A phenylalanine, set beside a leucine and an isoleucine, marked out a greasy patch on our target, a DUF2493 domain-containing protein from a marine sediment metagenome. Against that surface we had a 78-residue minibinder with two helices. Every structure and binding effect here was predicted by computation, not measured.

The target, possibly one domain of the protein: MKVGFTGTRQGMTDVQCARLELALKELGATEFHHGDCIGADFQAALIVQGMEGIKIVCHPPENPKFRANVPLRPGDTIFPTRHYIERNHDIVDACEHLLVAPLYNAETQRSGTWATYRYAVSRKLPITIIKR

The starting binder: MRRRRRRRRRRRIEELILAVRWKGRFIERLEEAMKRAKKRGDKERYRYLKFMLQDEKRKLRKTIRELIEEIEEFARLA

This is the structural model for those sequences.
């Protein structure tokens, strides 16, 4: 299963990290798509690097502000850079399931994480919220 | 109110146990990755993983302290 991820620059709690790994195992993830930002993207990529049988696909933003530059392993891939909004849409459009790790469990308007969630809802993509 | 607080603390305790177990395994994986980087002479990755490992161990100790505090409070409400 191709699994996309969205989270915040503030990062995940340890409970969220544990839940993320469990969700990836339960989904039978074979690909993990992330946005290469500091915080949650970086944490999630590091977790996946410790798991077996999951290819990482990196969708970096054009703007280098807050970009993590997660090191690639052999077999991992990276897309050309794109604007944040389009990059987030690319992640959703490339995947069969979205994992959302929010800073606040309640949806907010000024959150890129929740904006990606709203796009996934509009595309009828299955979603799991990794509650904080 | 006492029953609600005890149930909430029990749930939090269960979450913290999960986090501690997970982070322990995660730290072991980072140690293995760090050993592999050292063996192949990848100094940049070795330093990176060493730094991440130190930070993760500190976070684990903090989570263990939180778990102990929650267990003690749960016992006081019994």
């Amino acid at each position: 299963m191709k699994v996309g991820f969205t989270g915040t620059r503030q990062g995940m709690t340890d409970v969220q990290c544990a839940r993320l790994e469990l969700a990836l195992k339960e989904l039978g993830a074979t690909e993990f798509h992330h946005g290469d930002c500091i915080g949650a993207d970086f944490q999630a990529a590091l977790i996946v690097q410790g798991m077996e049988g999951i290819k990482i696909v990196c969708h970096p933003p054009e703007n280098p502000k807050f970009r993590a530059n997660v090191p690639l392993r052999p077999g991992d891939t990276i897309f050309p850079t794109r604007h944040y909004i389009e990059r987030n849409h690319d992640i959703v459009d490339a995947c069969e399931h979205l994992l959302v790790a929010p800073l606040y469990n309640a949806e907010t308007q000024r959150s890129g994480t929740w904006a990606t969630y709203r796009y996934a809802v509009s595309r009828k993509l299955p979603i799991t919220i990794i509650k904080r | 109110m006492r029953r609600r607080r005890r149930r909430r603390r029990r749930r939090r305790i269960e979450e913290l146990i999960l986090a501690v177990r997970w982070k322990g395994r995660f730290i072991e994986r980072l140690e293995e990755a760090m050993k592999r980087a050292k063996k192949r002479g990848d100094k940049e990755r070795y330093r990176y993983l060493k730094f991440m490992l130190q930070d993760e161990k500190r976070k684990l100790r903090k989570t263990i302290r939180e778990l102990i505090e929650e267990i003690e409070e749960f016992a006081r409400l019994a």

The patch comprised the target's Phe42, Leu46 and Ile47, with its charged Asp14, Arg19 and Glu21 nearby. A script chose the substitutions, building each mutant on the best design so far, which we called the reference.

## Positions 15, 19, 48 and 59

With methionine in place of Glu15, lysine for Ala19, leucine for Tyr48 and valine for Lys59, the predicted outcome against the starting reference was a large loss. No reliable pose emerged. Glu15 had formed a salt bridge with the target's Arg19, which methionine cannot do, and Tyr48 had rested on the target's Phe42, but blame could not be apportioned.

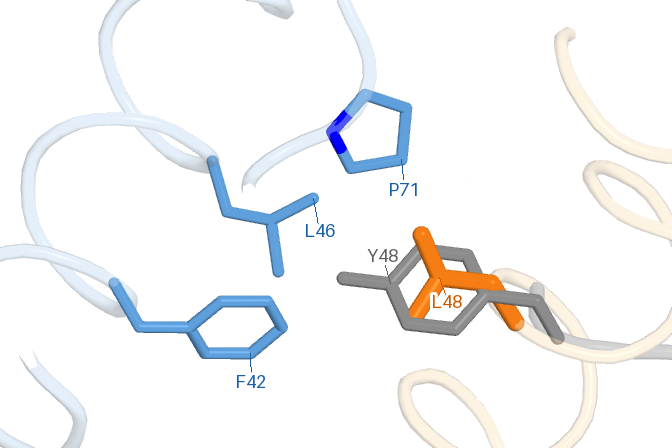
Leucine (orange) in place of Tyr48 (gray), overlaid on the earlier pose near the target's Phe42, Leu46 and Pro71 (blue). Dashes in these pictures mark polar contacts in a single prediction; the text follows the consensus of the predictions, so the two can differ.

## Position 24

Lysine in place of Gly24 brought a gain in predicted affinity, and this mutant became the reference. Neither residue steadily touched the target. Lysine favors helices more than glycine does, so it may have steadied the first helix.

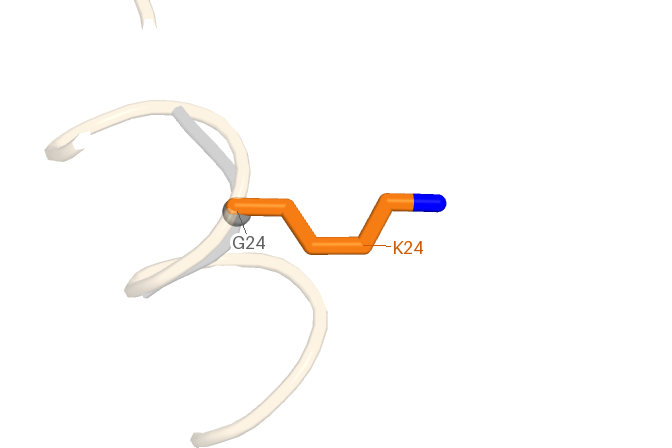
Lysine in place of Gly24, with no target residue close enough to draw.

## Position 26

With tyrosine in place of Phe26, predicted binding was judged far worse. The ring had lain against the target's Leu46 and Ile47, and adding just a hydroxyl left no convincing complex. That greasy spot probably could not accommodate a polar group.

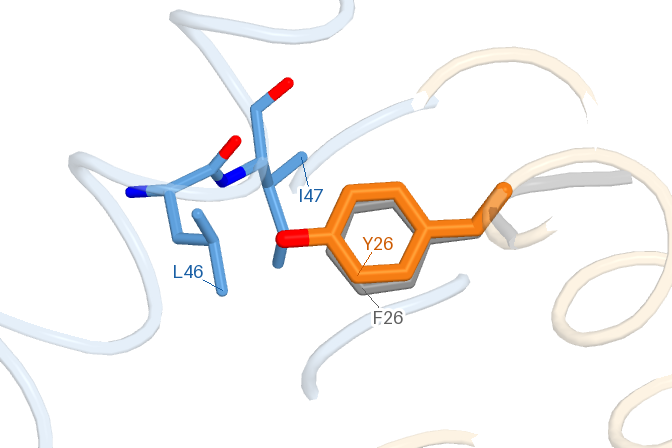
Tyrosine in place of Phe26, overlaid on the earlier pose by the target's Leu46 and Ile47.

## Positions 19 and 22

With histidine in place of Ala19 and phenylalanine for Trp22, modelled binding was much weaker. Trp22 had covered the target's Cys17, Ala18 and Ile47 and hydrogen-bonded to its Glu21. Phenylalanine cannot donate that bond, and histidine may have crowded the target's Asp14, but no trustworthy pose settled the matter.

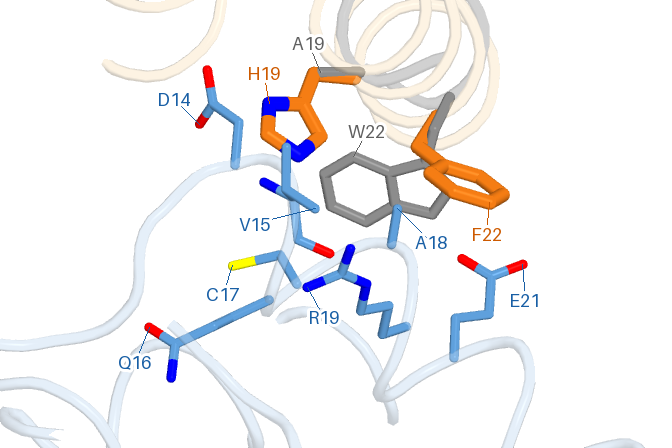
Phenylalanine for Trp22 and histidine for Ala19, overlaid on the earlier pose near the target's Asp14, Cys17, Ala18 and Glu21.

## Position 33

For leucine in place of Ala33, the computed outcome was a large loss. The alanine had no steady target contact and the mutant no dependable pose, so contacts offered no explanation.

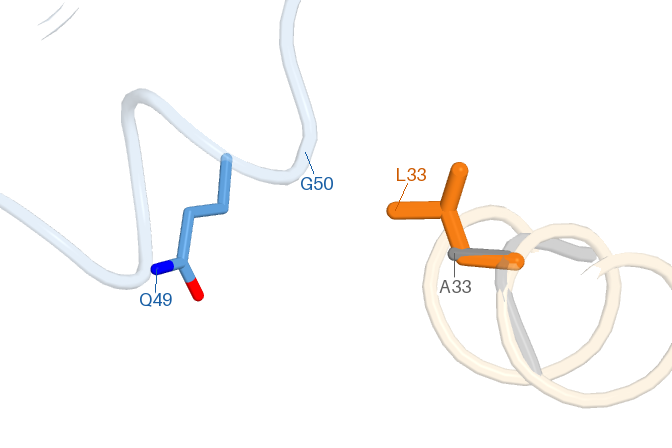
Leucine in place of Ala33, overlaid on the earlier pose near the target's Gln49 and Gly50.

## Position 52

Lysine in place of Met52 gave a steep drop in predicted affinity. Methionine had nestled against the target's Phe42 and Leu46. Bringing a charge there may have cost more than this reference could afford, and its docking became uncertain.

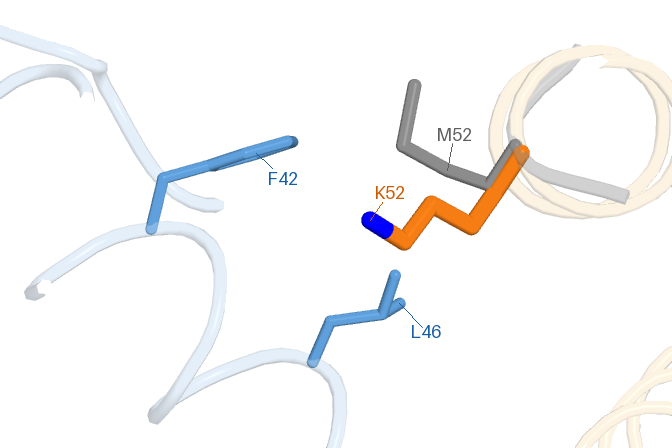
Lysine in place of Met52, overlaid on the earlier pose by the target's Phe42 and Leu46.

## Positions 12, 22, 26 and 52

With methionine in place of Arg12, asparagine for Trp22, leucine for Phe26 and tryptophan for Met52, computed binding was far worse. No credible pose remained. The last three substitutions all reshaped the surface facing the target's Phe42, Leu46 and Ile47, perhaps spoiling the fit.

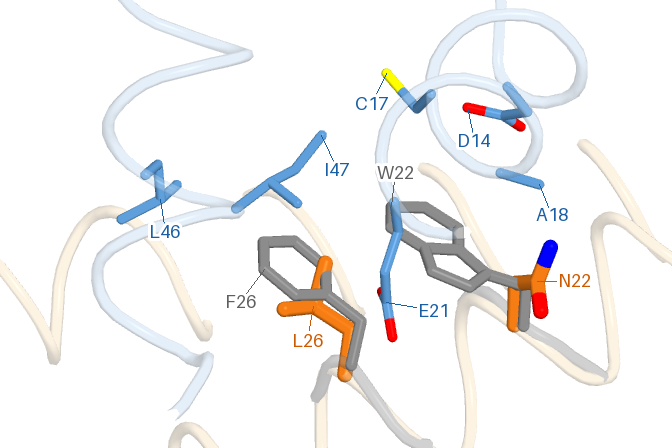
Asparagine for Trp22 and leucine for Phe26, overlaid on the earlier pose near the target's Cys17, Glu21, Leu46 and Ile47.

## Positions 23, 30, 45 and 48

With glutamine in place of Lys23, histidine for Leu30, methionine for Arg45 and phenylalanine for Tyr48, predicted binding was much weaker, and the pose unresolved. Lys23 had paired with the target's Asp14, Leu30 had touched its Leu46, and Tyr48 had hydrogen-bonded to its Gln49. Disturbing these perhaps outweighed removing the like charge beside the target's Arg73.

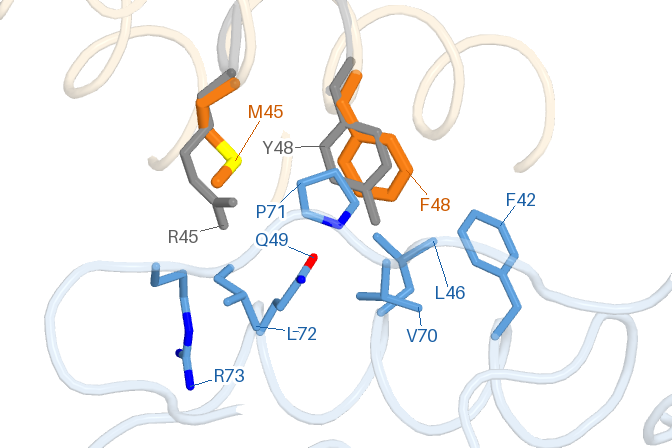
Phenylalanine for Tyr48 and methionine for Arg45, overlaid on the earlier pose near the target's Phe42, Gln49 and Arg73.

## Positions 12, 26, 29 and 56

For leucine in place of both Arg12 and Phe26, glutamate for Arg29 and tryptophan for Glu56, the modelled outcome was a heavy loss. Arg29 had formed a salt bridge with the target's Glu21, which glutamate would repel. With no reliable pose, that was only one suspect, alongside the missing ring at 26.

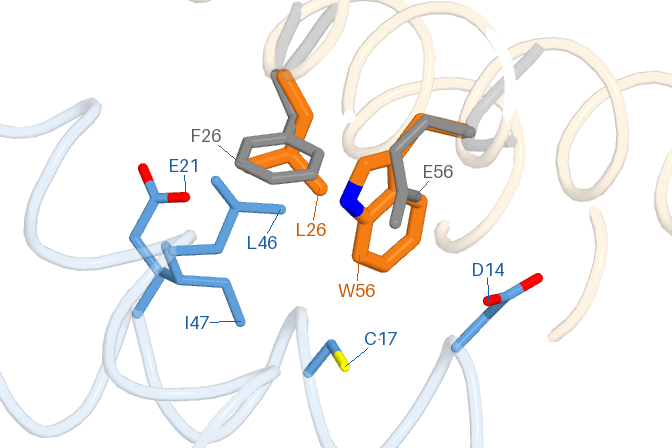
Leucine for Phe26 and tryptophan for Glu56, overlaid on the earlier pose near the target's Asp14, Leu46 and Ile47.

## Positions 52 and 59

Lysine in place of Met52, with methionine for Lys59, produced a large gain in predicted affinity and a new reference. Lys52 still lay against the target's Phe42 and Leu46, presumably through its hydrocarbon stem. Where Lys59 had lacked a steady contact, methionine settled onto the target's Asp14. The binder's Thr63 also packed there, and its Ala19 reached the target's Val15. Since Lys52 alone had fared badly, Met59 made the difference in this pairing.

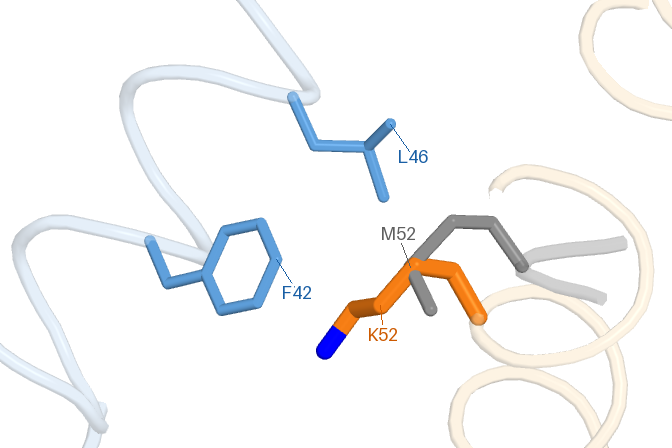
Lysine in place of Met52, beside the target's Phe42 and Leu46.

## Positions 29, 48, 56 and 60

With lysine in place of Arg29, valine for Tyr48, glutamine for Glu56 and isoleucine for Leu60, predicted binding was judged far worse. The mutant could not be placed with confidence. Valine probably could not span the target's Phe42, Leu46 and Pro71 as tyrosine had, though it was not tested alone.

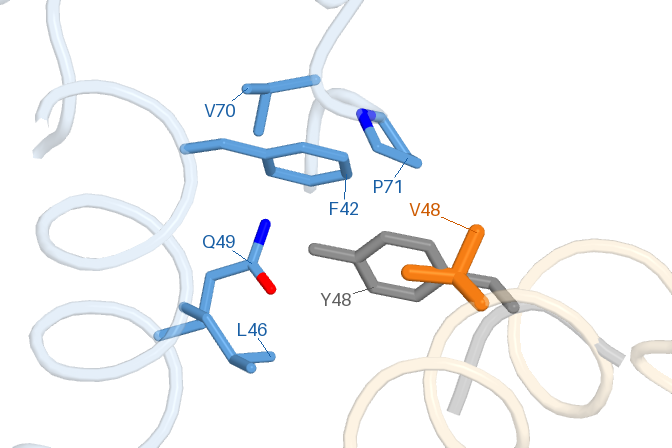
Valine in place of Tyr48, overlaid on the earlier pose near the target's Phe42, Leu46 and Pro71.

## Position 33 revisited

With leucine in place of Ala33, modelled binding was much weaker than in the new reference. Again the alanine had no lasting contact and the mutant no convincing pose, leaving the cause unexplained.

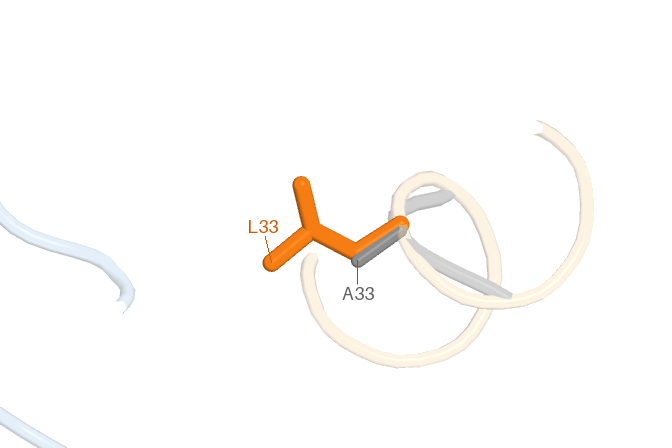
Leucine in place of Ala33, overlaid on the earlier pose, with no target residue near enough to draw.

## Positions 19, 26, 45 and 59

For phenylalanine in place of Ala19, tyrosine for Phe26, lysine for Arg45 and leucine for Met59, the predicted outcome was a large loss, with no dependable pose. Ala19 had sat against the target's Asp14 and Val15, where a ring might not fit, and Tyr26 was already suspect.

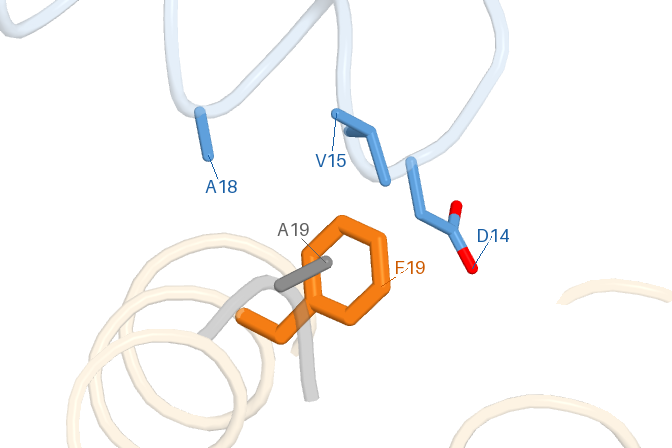
Phenylalanine in place of Ala19, near the target's Asp14, Val15 and Ala18.

## Positions 6 and 26

Isoleucine in place of Arg6, with tyrosine for Phe26, sharply lowered computed affinity. The pose was again uncertain. Arg6 had no steady target contact, so the hydroxyl beside the target's Leu46 and Ile47 seemed the likelier cause.

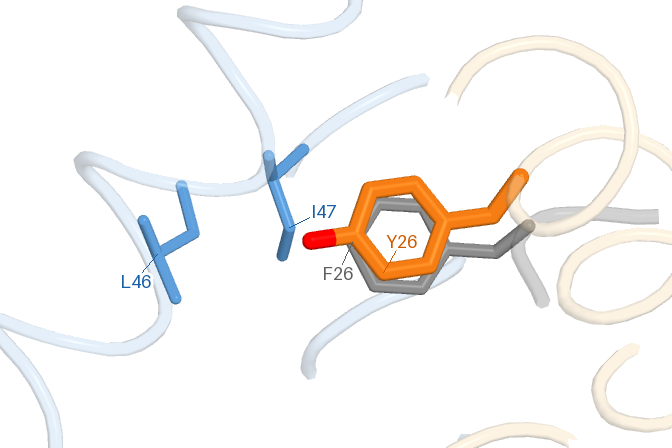
Tyrosine in place of Phe26, near the target's Leu46 and Ile47.

## Positions 19, 29, 45 and 56

With valine in place of Ala19, alanine for Arg29 and tyrosine for both Arg45 and Glu56, predicted binding was far worse. No credible complex emerged. Alanine could not keep the salt bridge to the target's Glu21, and added bulk near its Asp14 and Leu46 may have hurt too.

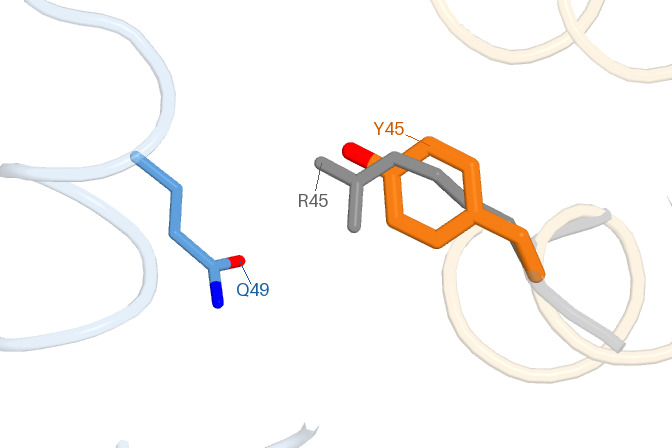
Tyrosine in place of Arg45, overlaid on the earlier pose near the target's Gln49.

## Positions 17, 22, 27 and 33

With lysine in place of Ile17, valine for Trp22 and leucine for both Ile27 and Ala33, modelled binding was stronger, and this mutant became the reference. The pose shifted. Val22 still touched the target's Cys17, Glu21 and Ile47, without tryptophan's hydrogen bond or its contact with Ala18. Leu33 now reached the target's Phe42, Leu46 and Pro71, while the binder's Tyr48 left Phe42 and its Arg29 lost the salt bridge to Glu21. Positions 17 and 27 stayed off the interface. Perhaps the smaller valine allowed a shift that gave Leu33 a seat, but no substitution could claim sole credit.

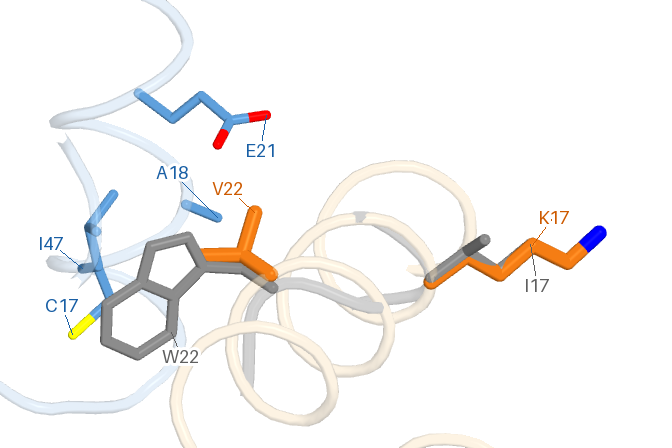
Valine for Trp22 and lysine for Ile17, with the old binder overlaid on the new pose by the target's Cys17, Ala18, Glu21 and Ile47.

## Position 25

For glutamine in place of Arg25, the predicted outcome was a wash, so the reference stood. A salt bridge with the target's Glu21 dwindled to a glancing touch, suggesting that it had contributed little.

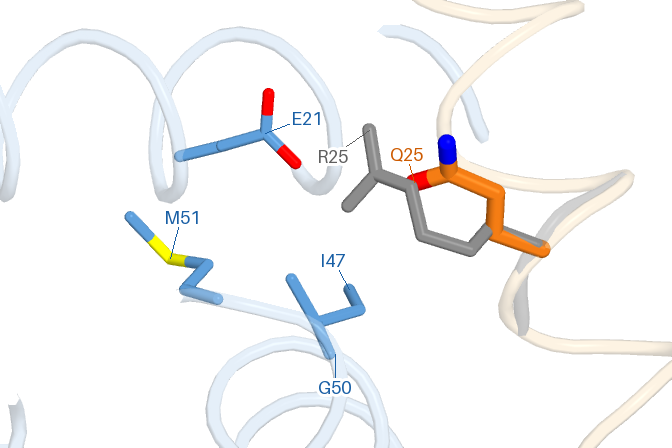
Glutamine in place of Arg25, near the target's Glu21, Ile47, Gly50 and Met51.

## What the target asked for

The best design carried Lys17, Val22, Lys24, Leu27, Leu33, Lys52 and Met59. It had a confidently modelled interface and was predicted to bind far better than the start.

Its sequence: MRRRRRRRRRRRIEELKLAVRVKKRFLERLEELMKRAKKRGDKERYRYLKFKLQDEKRMLRKTIRELIEEIEEFARLA

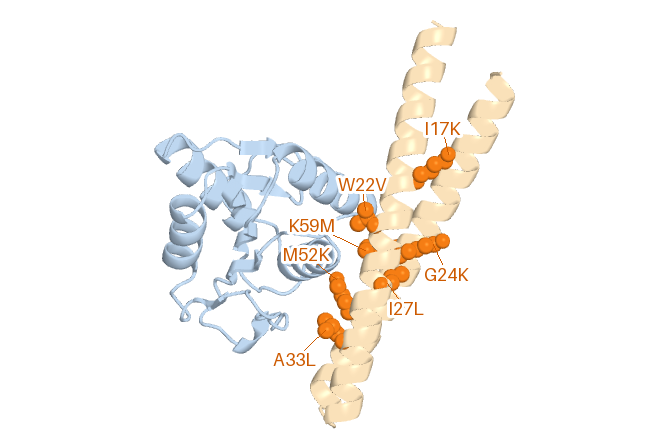
The final complex, with the target pale blue, the binder pale orange and substituted side chains as orange spheres.

The predictions favored nonpolar cover for the target's Phe42, Leu46 and Ile47, supplied by the binder's Phe26, Leu30, Val22 and Leu33. Around the target's Asp14, they favored a small residue at binder position 19, a positive charge at 23, methionine at 59 and a hydrogen-bonding threonine at 63. The binder's Glu15 kept its salt bridge to the target's Arg19, although it, like positions 19, 23, 30 and 63, was never tested alone. Away from the interface, helix-friendly lysine was preferred to glycine at 24.

The predictions argued against tyrosine at 26 and, less directly, bulk at 19. They also warned against taking substitutions out of context: Lys52 was favored only alongside Met59, and Leu33 only with the accompanying substitutions at 17, 22 and 27.